Researcher: The target is a PRC-barrel domain-containing protein from candidate division MSBL1: MKISDYYGLDMYSDKGYYVGEVQEVMLDPDEGKLAGLTIGTTDEGGHRTVPYEWVSAVGEIIVVSAEPGEEEPEVRGGSGP

The starting antibody Fv, numbered sequentially along its heavy chain (HC) and light chain (LC), is: VH: EVQLQQSGAELVRPGALVKLSCKASGFTSTDLLIHWVKQRPEQGLELIGWILTGYDYIIYDPKFQDKASITADTSSNTAYLQLSSLTSEDTAVYYCARMKHARFAYWGQGTTLTVSS VL: DIKMTQSPSSMSASLGESVTITCKASRDVSNLLSWYQQKPWKSPKTLIYYANRLDDGVPSRFSGSGSGQDYSLTISSLESDDTATYYCLQANRFPFTFGSGTKLELK

Predicted starting complex, target first:
Amino acid sequence: MKISDYYGLDMYSDKGYYVGEVQEVMLDPDEGKLAGLTIGTTDEGGHRTVPYEWVSAVGEIIVVSAEPGEEEPEVRGGSGP
Amino acid sequence: EVQLQQSGAELVRPGALVKLSCKASGFTSTDLLIHWVKQRPEQGLELIGWILTGYDYIIYDPKFQDKASITADTSSNTAYLQLSSLTSEDTAVYYCARMKHARFAYWGQGTTLTVSS
Amino acid sequence: DIKMTQSPSSMSASLGESVTITCKASRDVSNLLSWYQQKPWKSPKTLIYYANRLDDGVPSRFSGSGSGQDYSLTISSLESDDTATYYCLQANRFPFTFGSGTKLELK
């Protein structure tokens, strides 16, 4: 799987919430691995980065798991072009 | 081209169980997101739930959690919707659909279920 | 669940006119709103997603607008082929919910 295959994938939480569409892939060059995925919120001018450790599935969509004891993140979709 | 082919119409009695199918073709991904949607004329469209095929991610709207069971067979790229303890409220058209960029981009042709005594 | 209040429930209009259909969400849905057209005996078809983005193959006389809780679909230069029922859908919070529909008939 290429890094370019991540762009435009939809991300969902394991509770079924839509999290957003992947805009950028954040690398850890020192360890040669993915650090996180940046989710687009361009309508509001901001992006947020989901740590790659939260990723539990990568297929047609990306599924992320919330940390135990944390509030589920609010979905901030609608970042369109 | 992605296509969703659904099983044929069903006429069943109250209290019965039915299993509807949705076969996906024309895709390049190994794991597919499939949603099930119920449509009744006066109640409109309602999401039942979704499955990411090939993973153990199955999500239900709580309203359907005791009515519906969503499964898949990845070897045949087929998703299933099982409905139990059927009543007249289950008479509807059932669609499978695939969501992309927060909208249902692909729809099956629909399966009509009639629950009649 | 997020309630989607769609209006009007039905309307009639003449060829060449412009009409607007609205959806009001009970909470902010952050432009995760889409519009669908459904003709009798057919599956729904996406017109607009992300509130204002035209889906592939949809004529530009369809347009979407709005933000927060208030969204609109505008159909300009109505054609007879536009006779259908129109639905909105929010995909911000699960379960994703549809509006109740707007039945549009051409005079």
């Amino acid at each position: 799987m290429k890094i370019s295959d991540y762009y435009g994938l939809d991300m969902y939480s394991d509770k079924g919430y839509y999290v957003g569409e992947v805009q950028e892939v954040m690398l850890d060059p020192d360890e040669g691995k993915l650090a996180g995925l940046t989710i687009g919120t361009t309508d509001e001018g901001g992006h947020r980065t989901v740590p790659y450790e939260w990723v539990s599935a990568v297929g047609e969509i990306i599924v992320v798991s919330a940390e135990p004891g944390e509030e589920e993140p609010e979905v901030r979709g609608g970042s369109g072009p | 081209e992605v296509q969703l082919q659904q099983s044929g119409a069903e006429l069943v009695r109250p209290g019965a169980l039915v299993k509807l199918s949705c076969k996906a073709s024309g895709f390049t991904s190994t794991d597919l997101l499939i949603h099930w949607v119920k449509q009744r004329p006066e109640q409109g469209l309602e999401l039942i739930g979704w499955i990411l095929t090939g993973y153990d991610y199955i999500i239900y709207d709580p309203k359907f959690q005791d009515k519906a069971s969503i499964t898949a067979d990845t070897s045949s790229n087929t998703a299933y919707l099982q409905l139990s303890s059927l009543t007249s409220e289950d008479t509807a058209v059932y669609y499978c659909a695939r969501m992309k960029h927060a909208r249902f981009a692909y729809w099956g042709q629909g399966t009509t279920l009639t629950v009649s005594s | 669940d997020i309630k989607m209040t769609q209006s009007p429930s039905s309307m009639s209009a003449s060829l060449g006119e412009s009409v607007t259909i609205t959806c009001k969400a009970s909470r902010d849905v952050s432009n995760l709103l889409s519009w669908y057209q459904q003709k009798p005996w057919k599956s729904p078809k996406t017109l607009i997603y992300y509130a204002n983005r035209l889906d592939d193959g949809v004529p530009s006389r369809f347009s979407g607008s709005g933000s927060g809780q208030d969204y609109s679909l505008t159909i300009s230069s109505l054609e007879s082929d536009d006779t259908a029922t129109y639905y909105c859908l929010q995909a911000n919070r699960f379960p994703f919910t549809f509006g109740s529909g707007t039945k549009l008939e051409l005079k």

Every structure and outcome here is a prediction, not a measurement.

The first candidate has HC Asp31 to Phe, Leu33 to Lys and His101 to Asn. Asp31 and Leu33 hydrogen-bond to target Glu60, Leu33 also meets target Tyr12 and Ile61, and His101 engages target Gly8, Asp10 and Glu21. How does the favourability of binding change?

Modeller: It is predicted to fall sharply, and no reliable pose emerges. A charge against hydrophobic Tyr12 and Ile61 could be costly, but the mutations can't be separated.

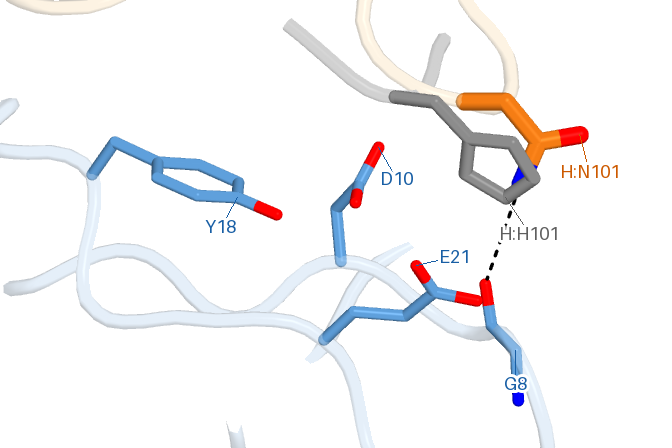
HC His101 to Asn near target Gly8, Asp10 and Glu21, with the old side chain gray, the new orange and target residues blue. Only one of the repeated predictions is pictured each time, with dashes for its possible hydrogen bonds; the text goes by what most predictions agree on, which may be fewer bonds.

Researcher: Next come HC Asp31 to Lys, Leu52 to Trp and His101 to Thr. Leu52, in CDR-H2, touches only target Ile61. Would you expect a less stable complex?

Modeller: No, it is predicted to be stabilised, and this becomes the baseline. The pose shifts: Trp52 covers target Ala57, Val58, Gly59, Ile61 and Val63 and hydrogen-bonds to Glu60. Lys31 lies against Glu60, while Thr101 keeps only a backbone bond to Asp10. The broad indole and better charge matching plausibly both help.

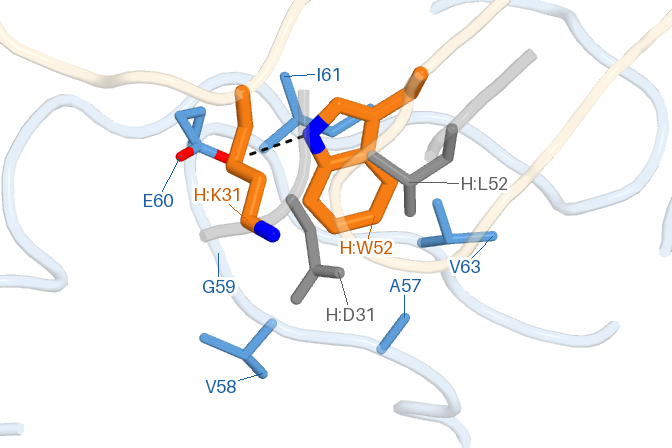
HC Leu52 to Trp and Asp31 to Lys beside target Ala57 through Ile61 and Val63.

Researcher: Take LC Tyr50 to Met, Arg93 to Lys and Phe94 to Asp. Tyr50 touches target Thr41, Arg93 salt-bridges target Glu72, and Phe94 covers target Lys15 through Tyr17. Does the grip weaken or strengthen?

Modeller: The predicted grip weakens greatly, with no dependable pose. Losing both aromatic rings may remove important packing.

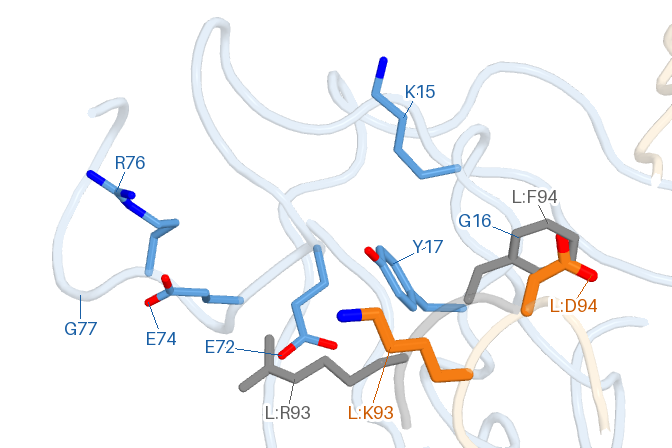
LC Phe94 to Asp and Arg93 to Lys near target Lys15, Gly16, Tyr17 and Glu72.

Researcher: In CDR-H1, Ser29 hydrogen-bonds to target Glu60 and Leu33 touches target Ile61. HC Ser29 to Arg with Leu33 to Phe would impair recognition. True?

Modeller: Not true; predicted recognition stays about steady, and the baseline stands. Arg29 bonds to the target Gly59 backbone and Phe33 adds target Tyr12, but HC Met99 leaves target Tyr18. Gains and losses may cancel.

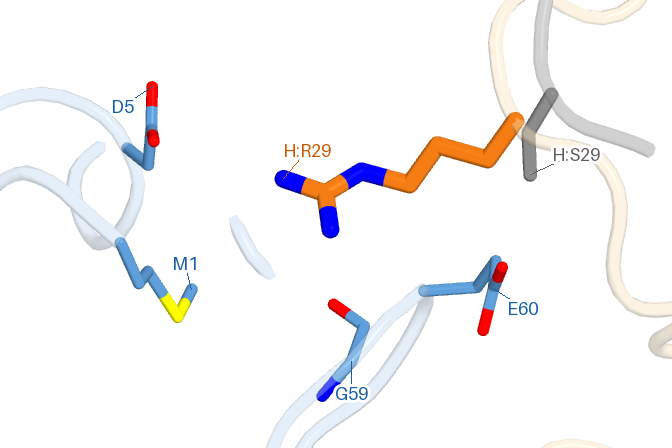
HC Ser29 to Arg near target Gly59 and Glu60.

Researcher: Before I order HC Leu32 to Ile with Thr101 to His, does it hurt binding? Leu32 has no lasting contact, and Thr101 bonds through its backbone to target Asp10.

Modeller: No, it is predicted to help, and both mutations join the baseline. In a shifted pose, the restored His101 hydrogen-bonds to target Gly8, Asp10 and Glu21. Ile32 stays out of contact, so histidine's reach into this acidic patch is the likelier cause, though it isn't isolated.

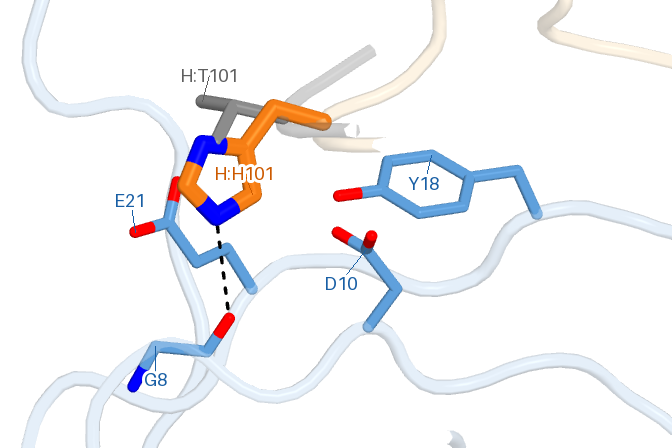
HC Thr101 to His near target Gly8, Asp10 and Glu21.

Researcher: Consider HC Ala102 to Val with LC Tyr50 to Leu and Ala91 to Val. Both alanines sit by target Tyr18, while Tyr50 hydrogen-bonds to it and to target Glu21. Is binding kept, gained or lost?

Modeller: Much of it is predicted to be lost. The pose moves, the valines make backbone bonds to target Asp10 and Tyr12, and Leu50 disengages. Leucine cannot replace tyrosine's hydrogen bonds, and the valines may crowd the site.

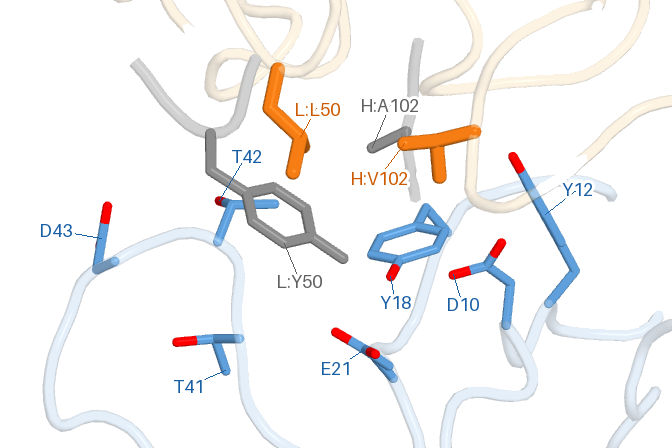
LC Tyr50 to Leu and HC Ala102 to Val near target Asp10, Tyr18 and Glu21.

Researcher: Now HC Leu33 to Phe comes with LC Arg93 to Asp. Leu33 touches target Ile61, and Arg93 currently hydrogen-bonds to target Tyr17. What happens to the favourability of binding?

Modeller: It goes up in the prediction, and both are carried forward. Phe33 spans target Tyr12 and Ile61, plausibly filling that hydrophobic surface better. Asp93 only grazes Tyr17, so its contacts explain little. Since Phe33 gave no net gain alongside Arg29, it can't take sole credit.

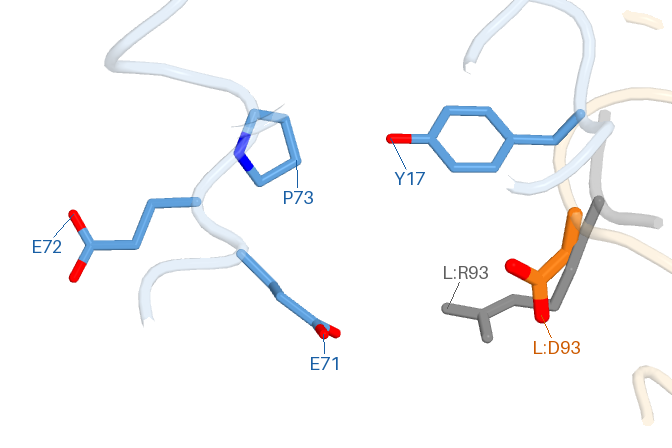
LC Arg93 to Asp near target Tyr17 and Glu72.

Researcher: Would HC Trp52 to Phe with Tyr57 to Phe destabilise the complex? Trp52 covers target Ala57 through Ile61 and bonds to Glu60, and both residues touch target Val63.

Modeller: Yes, severely, according to the model. Phe52 retains most of the packing and Phe57 touches more of the target, but the hydrogen bond from position 52 to Glu60 disappears. That suggests the indole NH matters, although Tyr57's hydroxyl goes too.

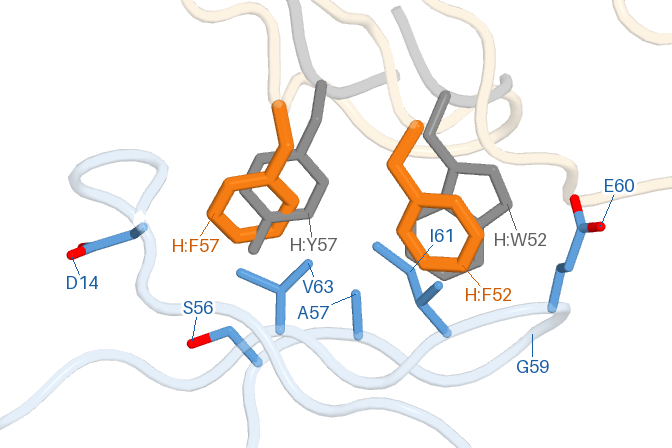
HC Trp52 to Phe and Tyr57 to Phe near target Ala57, Glu60, Ile61 and Val63.

Researcher: What do HC Phe33 to Gln and Lys100 to Arg do to the grip? Phe33 rests on target Tyr12 and Ile61; Lys100 brushes target Gly8 and Asp10.

Modeller: They are predicted to weaken it. Gln33 keeps both neighbours and adds a backbone bond to target Glu60, while Arg100 remains peripheral. A polar amide probably suits that surface less than a ring does.

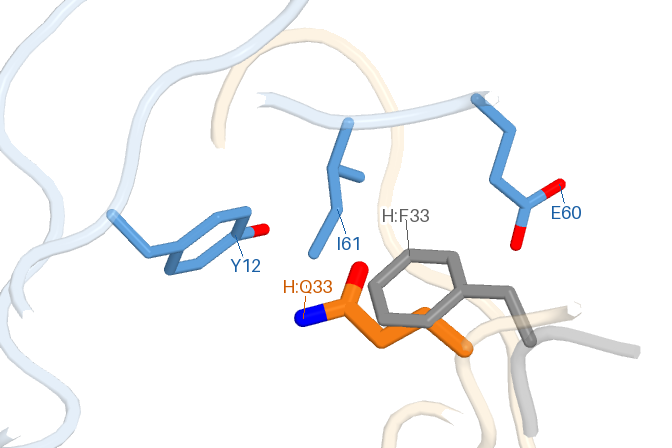
HC Phe33 to Gln beside target Tyr12, Glu60 and Ile61.

Researcher: HC Trp52 to Leu and His101 to Ser, with LC Asp93 to Arg, would impair recognition. True? Trp52 holds the target's Glu60 region, His101 its Asp10 and Glu21, and Asp93 skims its Tyr17.

Modeller: True, predicted recognition is badly impaired. The pose shifts, Leu52 reaches only Ile61, and Ser101 scarcely meets Asp10. Arg93's packing against Tyr17 apparently cannot offset shrinking both HC side chains.

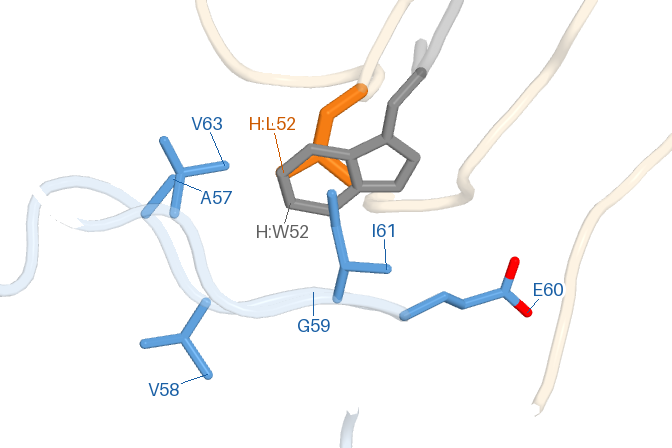
HC Trp52 to Leu beside target Ala57 through Ile61 and Val63.

Researcher: Suppose I order HC Trp52 to Leu with His101 to Lys, giving up those same HC contacts. Does binding suffer?

Modeller: Yes, the predicted loss is large. Lys101 salt-bridges target Glu21, yet Leu52 again touches only target Ile61. The missing indole is the common suspect, though position 101 changes in both candidates.

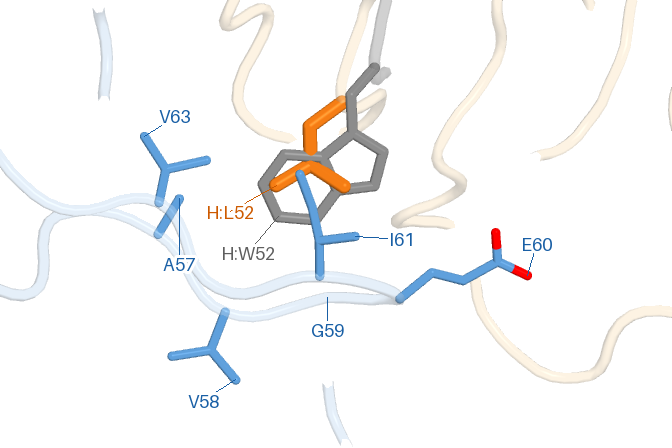
HC Trp52 to Leu near target Gly59, Glu60 and Ile61.

Researcher: HC Lys31 lies against target Glu60, and Phe33 against target Tyr12 and Ile61. Do Lys31 to Tyr and Phe33 to Val keep, gain or lose binding?

Modeller: They are expected to lose a great deal. Tyr31 hardly reaches Glu60, Val33 misses Tyr12, and HC Ser29 and Trp52 lose their bonds to Glu60. Valine is probably too short, and tyrosine lacks the complementary charge.

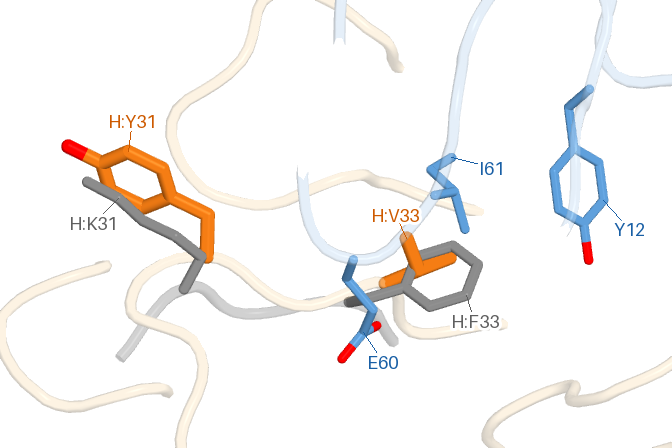
HC Phe33 to Val and Lys31 to Tyr near target Tyr12, Glu60 and Ile61.

Researcher: How do HC Ser29 to Asn and LC Tyr50 to His affect the favourability of binding? Ser29 hydrogen-bonds to target Glu60, and Tyr50 to target Tyr18 and Glu21.

Modeller: The computed favourability goes down. Asn29 preserves its bond, whereas His50 merely brushes target Tyr18 and Thr41. The shorter ring likely can't reach tyrosine's partners.

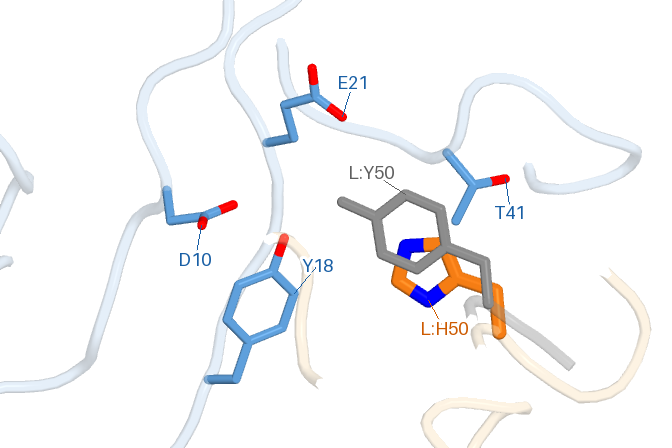
LC Tyr50 to His near target Tyr18, Glu21 and Thr41.

Researcher: HC Ile59 rests on target Gly16, and LC Asp93 grazes target Tyr17. Would Ile59 to Tyr with Asp93 to Met destabilise the complex?

Modeller: Yes, that is the prediction. Met93 settles against Tyr17, but Tyr59 finds no stable contact, and the shifted pose separates HC Phe33 from target Tyr12. Tyrosine may be too bulky there.

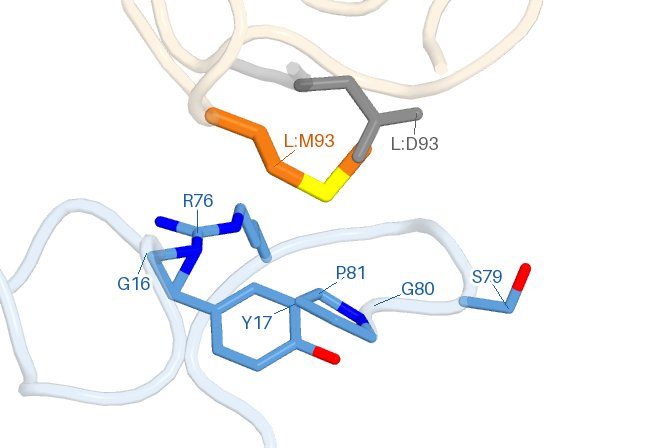
LC Asp93 to Met near target Gly16 and Tyr17, with the old binder laid onto the new pose.

Researcher: Take HC Tyr55 to Leu and Tyr57 to Asp, with LC Asp93 to Gln. These touch target Ala57, Val63 and, faintly, Tyr17, respectively. Is the grip weaker or stronger?

Modeller: Far weaker, in the model. Leu55 moves onto Val63 and Gln93 meets Tyr17, but Asp57 loses contact. A carboxylate probably fits poorly between hydrophobic Val63 and the target's acidic Asp14.

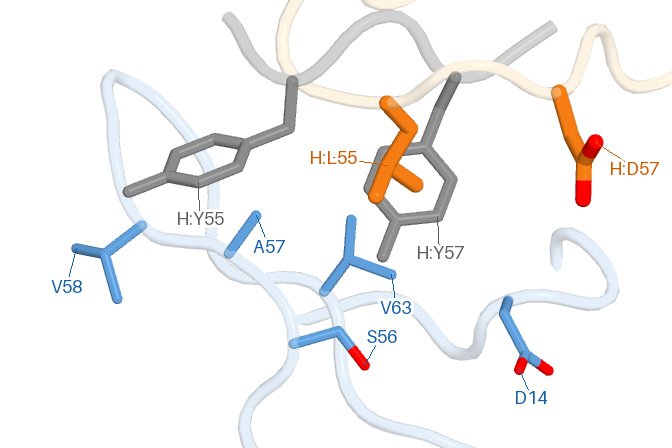
HC Tyr55 to Leu and Tyr57 to Asp near target Asp14, Ala57 and Val63.

Researcher: Which design comes out best?

Modeller: The one carrying HC Asp31 to Lys, Leu32 to Ile, Leu33 to Phe and Leu52 to Trp, plus LC Arg93 to Asp. It is predicted to bind far better than the start, with a confidently modelled interface: VH: EVQLQQSGAELVRPGALVKLSCKASGFTSTKIFIHWVKQRPEQGLELIGWIWTGYDYIIYDPKFQDKASITADTSSNTAYLQLSSLTSEDTAVYYCARMKHARFAYWGQGTTLTVSS VL: DIKMTQSPSSMSASLGESVTITCKASRDVSNLLSWYQQKPWKSPKTLIYYANRLDDGVPSRFSGSGSGQDYSLTISSLESDDTATYYCLQANDFPFTFGSGTKLELK

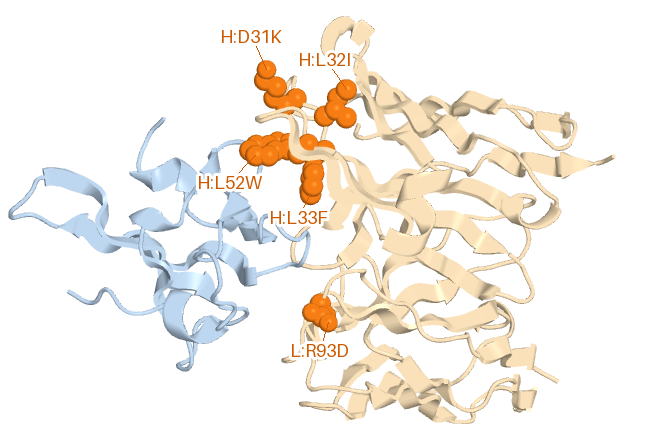
The final complex, with the target pale blue, the binder pale orange and side chains differing from the start as orange spheres.

Researcher: What does this target want from a binder?

Modeller: The predictions favour aromatic packing with well-placed hydrogen bonds, though every mutation is judged in combination. HC Trp52 covers the target's Ala57 to Val63 stretch and shares Glu60 with polar Ser29 and positive Lys31. HC Phe33 spans target Tyr12 and Ile61, and His101 serves the acidic Asp10 and Glu21 patch. LC Tyr50 bridges target Tyr18 and Glu21, while Phe94 covers target Gly16 and Tyr17.

The predictions disfavour smaller residues at HC 52 or LC 50, short or polar ones at HC 33, and acids at HC 57 or LC 94. An added salt bridge is not predicted to make up for lost aromatic packing.